# Designing a helical minibinder for a DUF4393 protein

The target, a DUF4393 domain-containing protein from Methylocucumis oryzae: MLDPVFSVAAAGLSAGLAKQAEEVLESAITRSELKRAETVVKHLAEVMERRIQNGERLRPDFAISDSETTPIGLEQLEAIVQKARASYEERKLPYMGNLYANVALDQSVSRTEANHLVLLSESLTFSQYGLLRLFAQHGSIPLREHRLDELPGVTTEQWSLYELCADLWNRRLIKRLMRGSSDNYETELGQNGIIPADVQLTTFGERVHDTLGLHTMPELDYMYMAPII

The starting binder, 90 residues long: MDEELEELIEELLEFIEENADDLEAIDDPETLHFLLLFAIFFRIFQVQLSAAEERGDEEQREQAEEQYESFLKFILRRLKREVRRFRRRR

Predicted structure:
Amino acid sequence: MLDPVFSVAAAGLSAGLAKQAEEVLESAITRSELKRAETVVKHLAEVMERRIQNGERLRPDFAISDSETTPIGLEQLEAIVQKARASYEERKLPYMGNLYANVALDQSVSRTEANHLVLLSESLTFSQYGLLRLFAQHGSIPLREHRLDELPGVTTEQWSLYELCADLWNRRLIKRLMRGSSDNYETELGQNGIIPADVQLTTFGERVHDTLGLHTMPELDYMYMAPII
Amino acid sequence: MDEELEELIEELLEFIEENADDLEAIDDPETLHFLLLFAIFFRIFQVQLSAAEERGDEEQREQAEEQYESFLKFILRRLKREVRRFRRRR
């Protein structure tokens, strides 16, 4: 086993480096406009620390690569922070932090998939995160059972949410099962439209939902949409 | 390996202390972005090493130390490059 005296000394040196780096960083942030990035980074650090303390392990290749390839841990962190800086919806930031943590702790996520998930997480709105959360609970939440065009009046808000659902559908994150078939879904939104009660996440939609950690989303942030869609 | 890790940490601390004024003067967003990553990675590796020690998981500790050393070498090279870049612009 490791020498206990050496382990304490190494931990002390590592803490000193973290403190020194944090002091330099706080000074640099004060002189920059990186506040949004700071929020994401603090959240992802808290998530990572908690999960590692609870027994999860960093992927073996987190900080190791050949000299010409950036380690996946650094590449993905840079990508998440860059996208968080560009995002105008601060409520998305905790979920982008969850995305990073899930990539860092799951070696089955390839670089290609990780890059795709980061790009997608930026492209979706916070309301769409909420819609994925709603549809992940298929069968558990009462949702509209009639087509939108069968309603006596459709508000602007209903049309806006319908368009967000249509975007999720076009991205193949949600599907609608046709009655009488276990695996059919519509490939185009026609006059039938989306019937929310029949909507499920696709396998890819479940992957996105789980990797963003949308199960942690407070009900206040998404349940209000249930009577509107 | 352990002595090499300690020497690397000391070298990095000395570099940061010797160049603190330049590092604090850097306001380029790309470089500040990197410094943020720097701070977070140190904290993540602290937690990883502590968790491995607490569990007595030798394989996890050896893997974490290898990654930590690799990370520290990468950071030191990058910091030296950024300070040189900043000085050329002064």
């Amino acid at each position: 086993m490791l020498d206990p005296v050496f382990s304490v000394a190494a931990a002390g040196l590592s803490a000193g480096l973290a403190k020194q780096a944090e002091e330099v960083l706080e000074s640099a942030i004060t002189r920059s406009e990186l506040k949004r990035a700071e929020t994401v980074v603090k959240h992802l650090a808290e998530v990572m620390e908690r999960r590692i303390q609870n027994g999860e392990r960093l992927r073996p290749d987190f900080a190791i690569s050949d000299s010409e390839t950036t380690p996946i841990g650094l590449e993905q962190l840079e990508a998440i922070v860059q996208k968080a800086r560009a995002s105008y919806e601060e409520r998305k930031l905790p979920y982008m932090g969850n995305l990073y943590a899930n990539v860092a702790l799951d070696q089955s996520v390839s670089r290609t998939e990780a890059n795709h998930l980061v790009l997608l997480s930026e492209s979706l709105t916070f309301s769409q995160y909420g819609l994925l959360r709603l549809f992940a609970q298929h069968g558990s939440i009462p949702l509209r059972e009639h087509r939108l065009d069968e309603l006596p009046g459709v508000t602007t808000e209903q049309w806006s949410l319908y368009e967000l659902c249509a975007d999720l559908w076009n991205r193949r994150l949600i599907k609608r099962l046709m009655r009488g078939s276990s695996d059919n879904y519509e490939t185009e939104l026609g006059q039938n439209g989306i019937i929310p009660a029949d909507v499920q996440l696709t396998t890819f939609g479940e992957r996105v939902h789980d990797t963003l950690g949308l199960h942690t989303m407070p009900e206040l942030d998404y349940m209000y949409m249930a009577p509107i869609i | 390996m352990d002595e090499e890790l300690e020497e690397l940490i000391e070298e990095l601390l000395e570099f940061i202390e010797e160049n603190a004024d330049d590092l604090e003067a850097i306001d380029d967003p790309e470089t500040l972005h990197f410094l943020l990553l720097f701070a977070i990675f140190f904290r993540i590796f602290q937690v990883q090493l502590s968790a491995a020690e607490e569990r007595g998981d030798e394989e996890q500790r050896e893997q974490a130390e290898e990654q930590y050393e690799s990370f520290l070498k990468f950071i030191l090279r990058r910091l030296k490059r950024e300070v040189r870049r900043f000085r050329r612009r002064r």

The site is mostly helical. It includes a hydrophobic surface formed by target Val41, Met48, Leu58, Phe62, Leu74 and Leu77, bordered by polar Glu49, Gln53 and Arg57. The binder lays helix 2 across it, with helices 1 and 3 contributing at the sides. All structures and outcomes here are computed, and none has been measured.

Each mutant is made from the best design so far, the incumbent, and compared with it. Edited residues always belong to the binder.

## Helix 2 and its neighbors

The first mutant combines Glu17→Ala and Gln46→His. Glu17 has no steady target contact, and Gln46 only grazes target Ser14. Predicted binding holds steady. Ala17 stays clear of the target and His46 rests on target Ala9, while binder Phe42 loses target Leu17. The starting design stays.

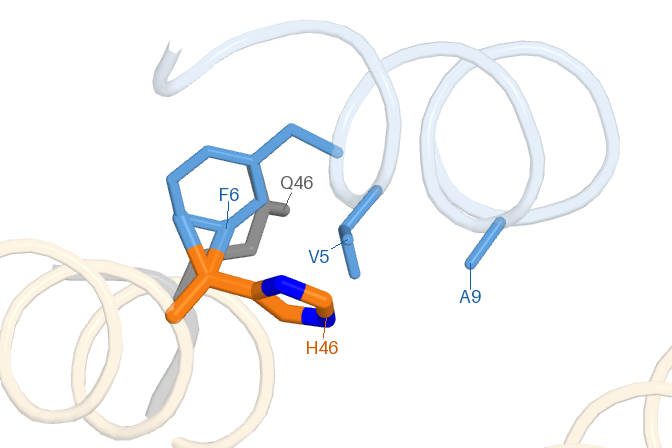
Gln46→His near target Val5, Phe6 and Ala9, with the old binder overlaid on the new pose (old side chain gray, new orange, target blue). Each close-up shows one of several predicted models, with close polar atoms joined by dashes; some don't hold up in repeat predictions, and the text doesn't count them.

Next come Glu6→Leu, at a position with no steady contact, and Phe42→Tyr, whose ring lies on target Leu17. The mutant is classed as neutral for predicted affinity. Leu6 finds target Phe6, and Tyr42 moves to target Ser14 and Ala15. Small gains and losses elsewhere may cancel.

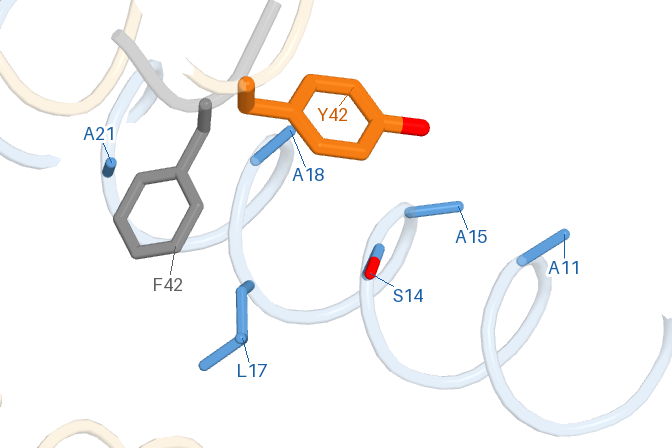
Phe42→Tyr among target Ser14, Ala15, Leu17 and Ala18.

Glu6→Tyr, Leu12→Ile, His33→Gln and Leu72→Tyr arrive together. Of the old residues, only His33 makes steady contact, with target Val81, Gln82 and Arg85. Judged against the incumbent, they confer no appreciable change in modelled binding. Gln33 keeps Val81 and hydrogen-bonds to Arg85, perhaps replacing lost packing with a polar contact. The other three remain off the interface.

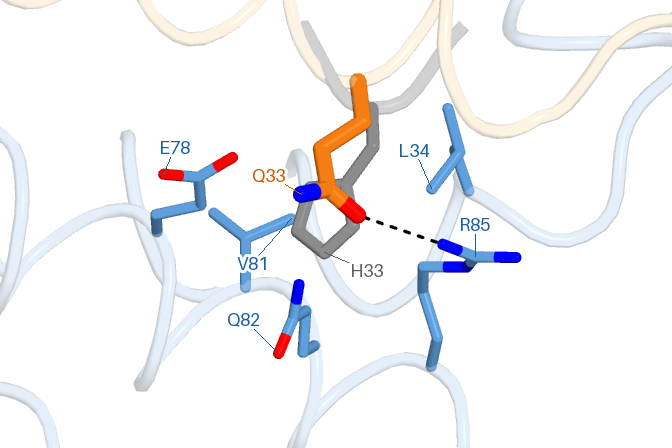
His33→Gln beside target Val81, Gln82 and Arg85.

## The far end of helix 2

Now take Phe42→His, Val47→Lys, Ala51→Val and Gln60→Phe. Phe42 touches target Leu17, Val47 meets target Glu49 and Ile52, Ala51 brushes Ile52, and Gln60 lies against target Arg57. These edits yield a tighter predicted binder, which becomes the incumbent.

Lys47 keeps both partners and adds a hydrogen bond to target Gln53, while Val51 packs against Ile52 and Gln53. Phe60 stays on Arg57, and His42 turns to target Ser14 and Ala18. Longer side chains at 47 and 51 plausibly cover this rim better, but no edit can be credited alone.

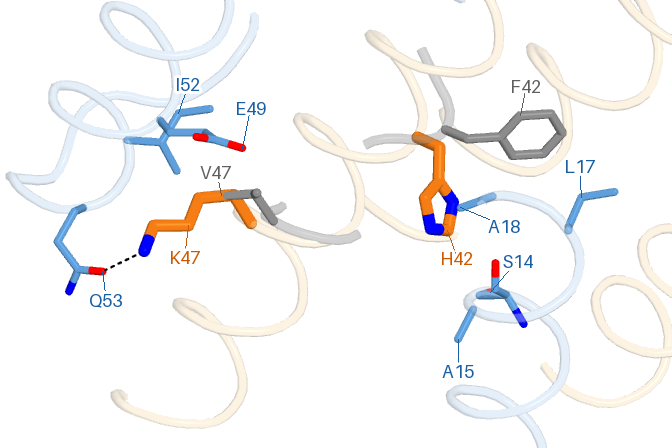
Val47→Lys by target Glu49, Ile52 and Gln53, and Phe42→His by target Ser14 and Ala18.

Ile44→Leu is paired with Lys47→Ala. Ile44 sits on target Met48 and Leu58, and Lys47 spans the rim just described. This form is predicted to grip the target less tightly and is dropped. Leu44 exchanges Leu58 for Ile52, while Ala47 scarcely reaches the rim and cannot bond to Gln53. Binder Val51 and Glu54 lose Gln53 too. Shortening residue 47 is a plausible cause, though the edit at 44 may contribute.

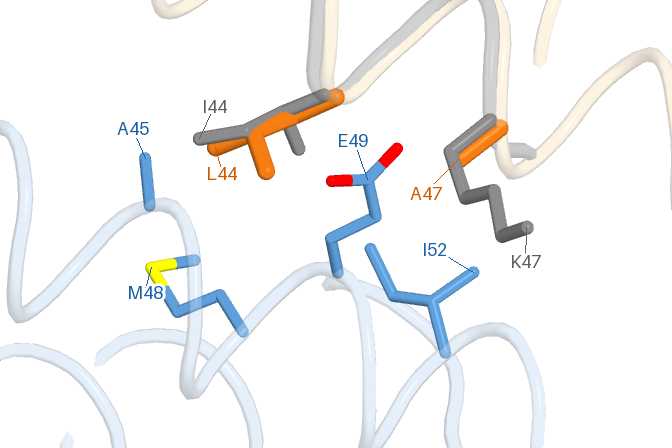
Ile44→Leu and Lys47→Ala near target Met48, Glu49 and Ile52, with the old binder overlaid on the new pose.

## Where helix 1 meets helix 2

Consider Glu10→Ile, Leu13→Val, Glu24→Ile and Leu32→Ile. Glu10 touches target Leu13, and binder Leu13 touches target Leu17. The backbone of Glu24 bonds to target Arg31, and Leu32 rests on target Ala28 and Leu34. From what the model says, the set likely has little effect on binding. Ile10 loses contact, Val13 adds target Gly16, Ile24 adds target Val24 and Ser27, and Ile32 keeps the same partners. The extra contacts bring no evident benefit.

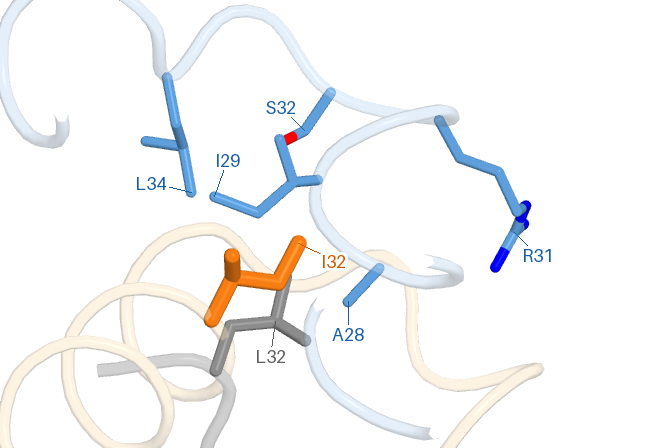
Leu32→Ile beside target Ala28 and Leu34.

Glu24→Lys and Leu32→Met revisit the residues facing target Arg31, Ala28 and Leu34. Predicted binding improves, and both edits are carried forward. Lys24 retains the backbone bond and lies against target Val24. Met32 keeps Ala28 and trades Leu34 for target Ser32. Flexible, unbranched chains may settle better here, but the contacts do not clearly explain the gain or separate the two edits.

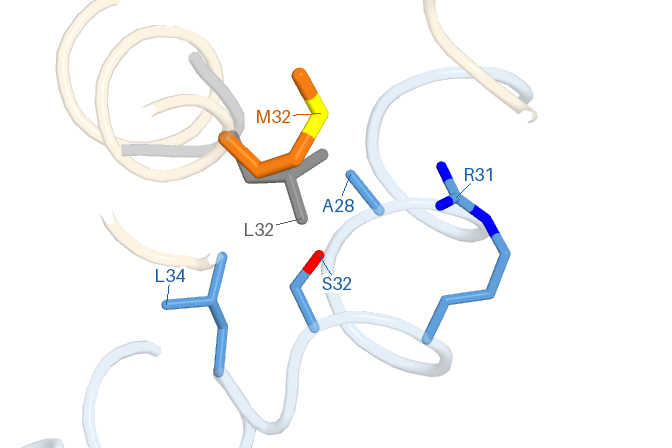
Leu32→Met among target Ala28, Arg31, Ser32 and Leu34.

## The middle of helix 2

Phe34→Ile and Arg43→Tyr alter two residues facing acidic groups. Phe34 leans on target Glu78, while Arg43 touches target Ala45 and forms a salt bridge with target Glu49. The mutant is predicted to be affinity-reducing and is set aside. Ile34 has no steady contact. Tyr43 touches target Val5 and Ala45 and hydrogen-bonds to Glu49, but a neutral hydroxyl cannot supply the charge pairing. Either loss could be responsible.

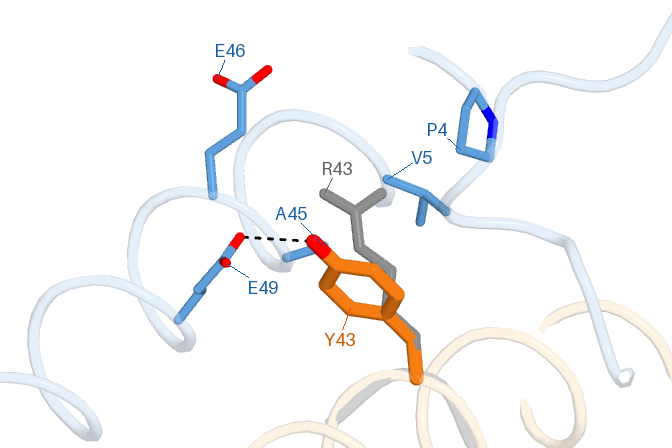
Arg43→Tyr near target Val5, Ala45 and Glu49.

Lys47→Arg changes the residue that lies along target Glu49 and Ile52 and bonds to Gln53. Against the incumbent, it confers essentially no change in computed binding, so lysine stays. Arg47 keeps Glu49 and Ile52 but loses Gln53. That hydrogen bond therefore seems dispensable, at least when a long, positive side chain remains.

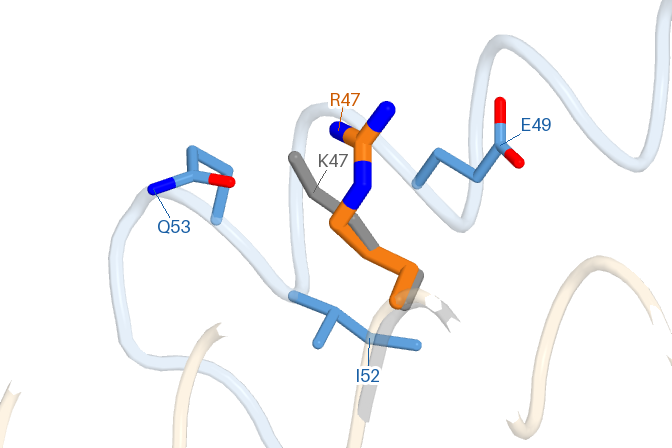
Lys47→Arg facing target Glu49, Ile52 and Gln53.

In Glu10→Ser with Phe38→Leu, the glutamate only skims target Leu13 and the ring touches target Phe6. The pair yields a binder predicted to be equivalent to the incumbent. Ser10 makes no steady contact, and Leu38 meets target Leu17 and Ala21. The pose shifts and helix 1 swaps several contacts, suggesting that this flank has more than one comparable arrangement.

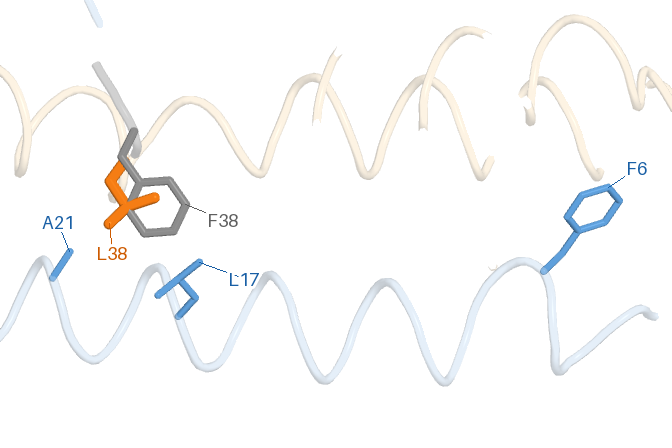
Phe38→Leu with target Phe6, Leu17 and Ala21.

The next mutant carries Met1→Phe, Phe34→Ser, Phe41→Trp and Lys47→Leu. Met1 touches target Ala11, Phe34 touches target Glu78, and Lys47 holds the rim. Phe41 nestles against target Leu58, Phe62 and Ala63. This form's predicted grip is far weaker, and it is discarded.

Phe1 hardly reaches Ala11, Ser34 loses contact, and Leu47 keeps its packing without the charge or hydrogen bond. Trp41 bonds to target Tyr100 but leaves Leu58, so its larger ring may fit poorly. The blame cannot be apportioned among the edits.

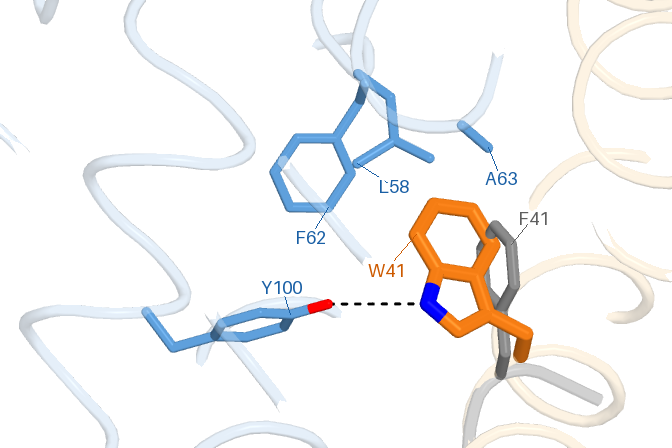
Phe41→Trp among target Leu58, Phe62, Ala63 and Tyr100.

Leu37→Phe replaces a side chain resting on target Leu77 and Glu78. From what the model says, it likely enhances binding, and it joins the incumbent. Phe37 reaches target Ala63, Pro71, Gly73, Leu74 and Leu77. The pose shifts, bringing binder Phe41 onto target Met48 and binder Leu36 onto Leu77. As the only edit, Phe37 earns the credit. Its broad ring probably fills hydrophobic space that leucine leaves open, helped by the absence of a side chain on Gly73.

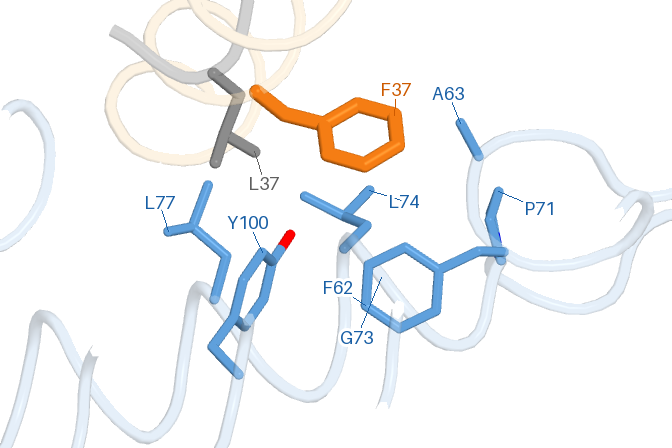
Leu37→Phe among target Ala63, Pro71, Gly73, Leu74 and Leu77.

## The loop beside target Arg31

Asp27→Ala removes a charge from a loop residue with no steady target contact. Modelled binding is about the same. Ala27 only brushes target Arg31, so the aspartate apparently contributes little.

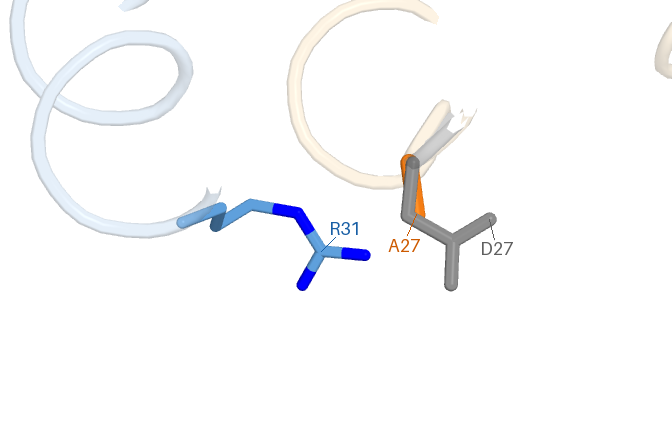
Asp27→Ala near target Arg31.

Asp27→Lys reverses the charge at that same unengaged position. It is classed as affinity-neutral in the prediction. Lys27 grazes target Arg31 and Glu33. Negative, neutral and positive residues fare alike, as expected outside the main interface, and Asp27 stays.

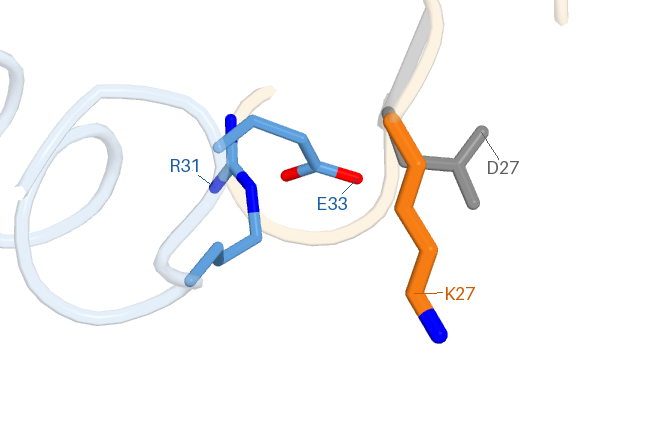
Asp27→Lys near target Arg31 and Glu33.

Leu23→Met comes with Ala39→Gly. Leu23 bonds to target Arg31 through its backbone, and Ala39 makes glancing contact with target Leu25. Together they confer no clear change in predicted binding. Met23 keeps the bond, which needs no particular side chain, and adds target Val24. Gly39 remains marginal, so removing the methyl probably sacrifices little packing.

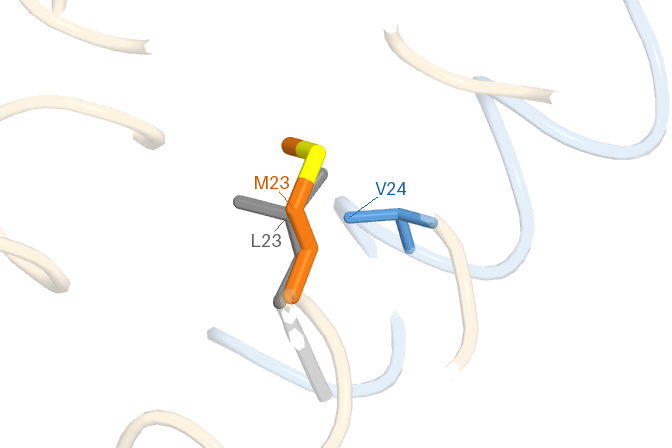
Leu23→Met beside target Val24.

## Helix 2 rings and the helix 1 flank

Phe41→Tyr adds a hydroxyl to a ring now surrounded by target Met48, Leu58, Phe62, Ala63 and Tyr100. It yields a looser predicted binder and is not kept. Tyr41 retains all those neighbors and even hydrogen-bonds to Tyr100, as Trp41 does. Burying a polar group means stripping away its water, and that cost, or crowding, may outweigh the new bond. An added hydrogen bond is not automatically an improvement.

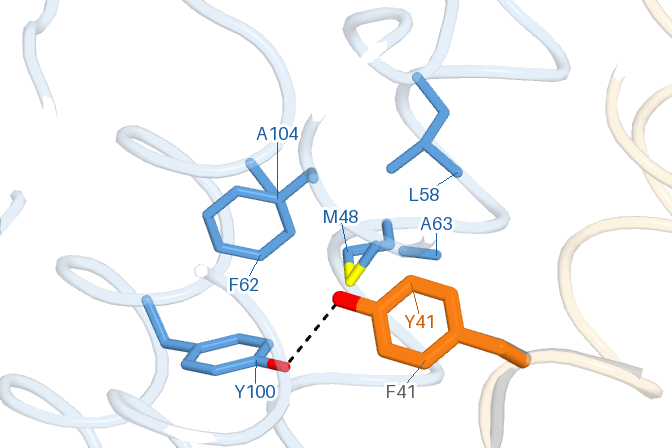
Phe41→Tyr among target Met48, Leu58, Phe62, Ala63 and Tyr100.

His42→Phe restores the original residue where histidine now just skims target Leu17. This form is predicted to grip about as tightly, so His42 stays. Phe42 packs against target Val5, Phe6 and Ala9 without evident benefit. This hints that the earlier gain involving His42 owes more to the accompanying edits, although the background has since changed.

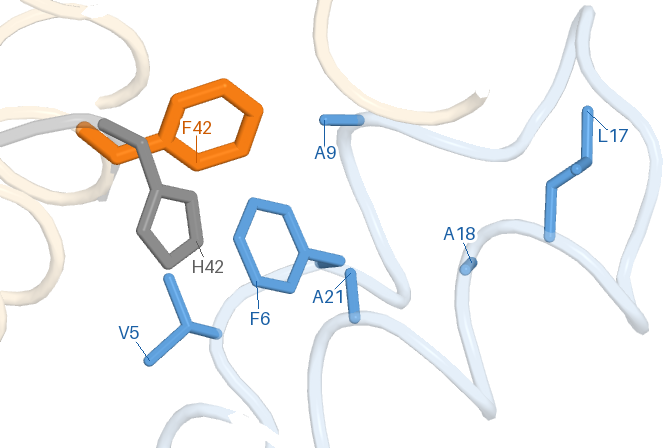
His42→Phe near target Val5, Phe6, Ala9 and Leu17.

Leu13→Val is combined with Pro29→Leu. Leu13 rests on target Leu17, and Pro29, early in helix 2, has no steady contact. By the model's account, they likely leave binding unchanged. Val13 keeps Leu17 and Leu29 reaches target Arg85, while binder Leu36 swaps target Val41 and Leu77 for Val81. These exchanges may offset each other, and the incumbent stands.

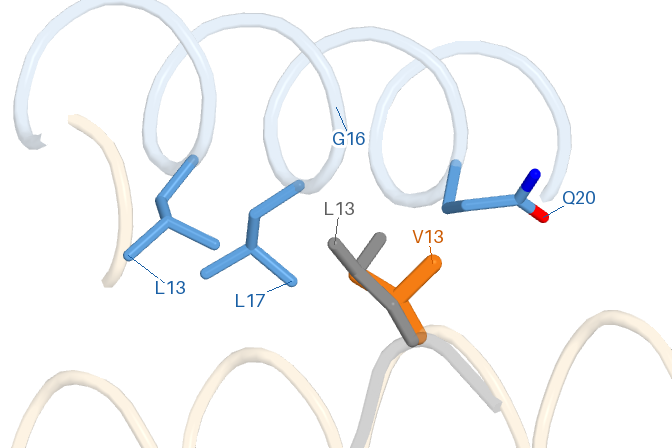
Leu13→Val near target Gly16 and Leu17.

## What this target wants

The best design overall carries Glu24→Lys, Leu32→Met, Leu37→Phe, Phe42→His, Val47→Lys, Ala51→Val and Gln60→Phe. It is predicted to bind far better than the start, with a confidently modelled interface.

Its sequence: MDEELEELIEELLEFIEENADDLKAIDDPETMHFLLFFAIFHRIFQKQLSVAEERGDEEFREQAEEQYESFLKFILRRLKREVRRFRRRR

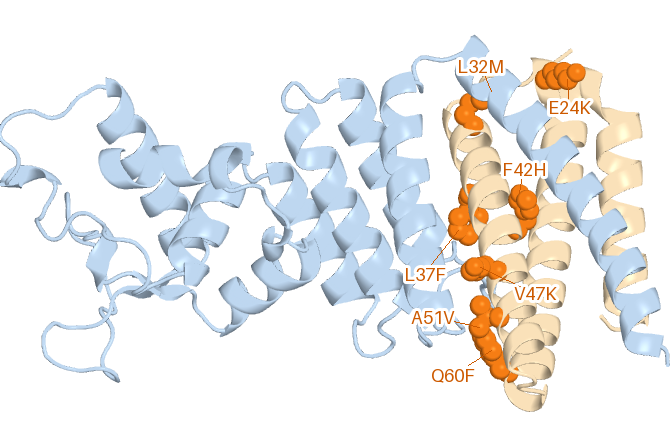
The final complex, with the target pale blue, the binder pale orange and side chains that differ from the start as orange spheres.

The predictions favor a hydrophobic face on binder helix 2, centered on two phenylalanines. Phe37 fits against target Pro71, Gly73, Leu74 and Leu77, and Phe41 against target Met48, Leu58, Phe62 and Tyr100. These two preferences rest on single edits. Binder Leu36, Ile40, Ile44 and Phe45 complete the face.

At the rim, they favor long, positive side chains near target Glu49: arginine at binder position 43, and lysine or arginine at 47. Binder Val51, Phe60, Lys24 and Met32 are also favored, though only as parts of combined edits. Positions 27 and 42 tolerate the alternatives tried.

The predictions disfavor tyrosine at binder position 41. With less certainty, because other edits came along, they also argue against tryptophan there, leucine at 44, replacing Phe34 with a smaller residue, and removing the positive charge at 43 or 47.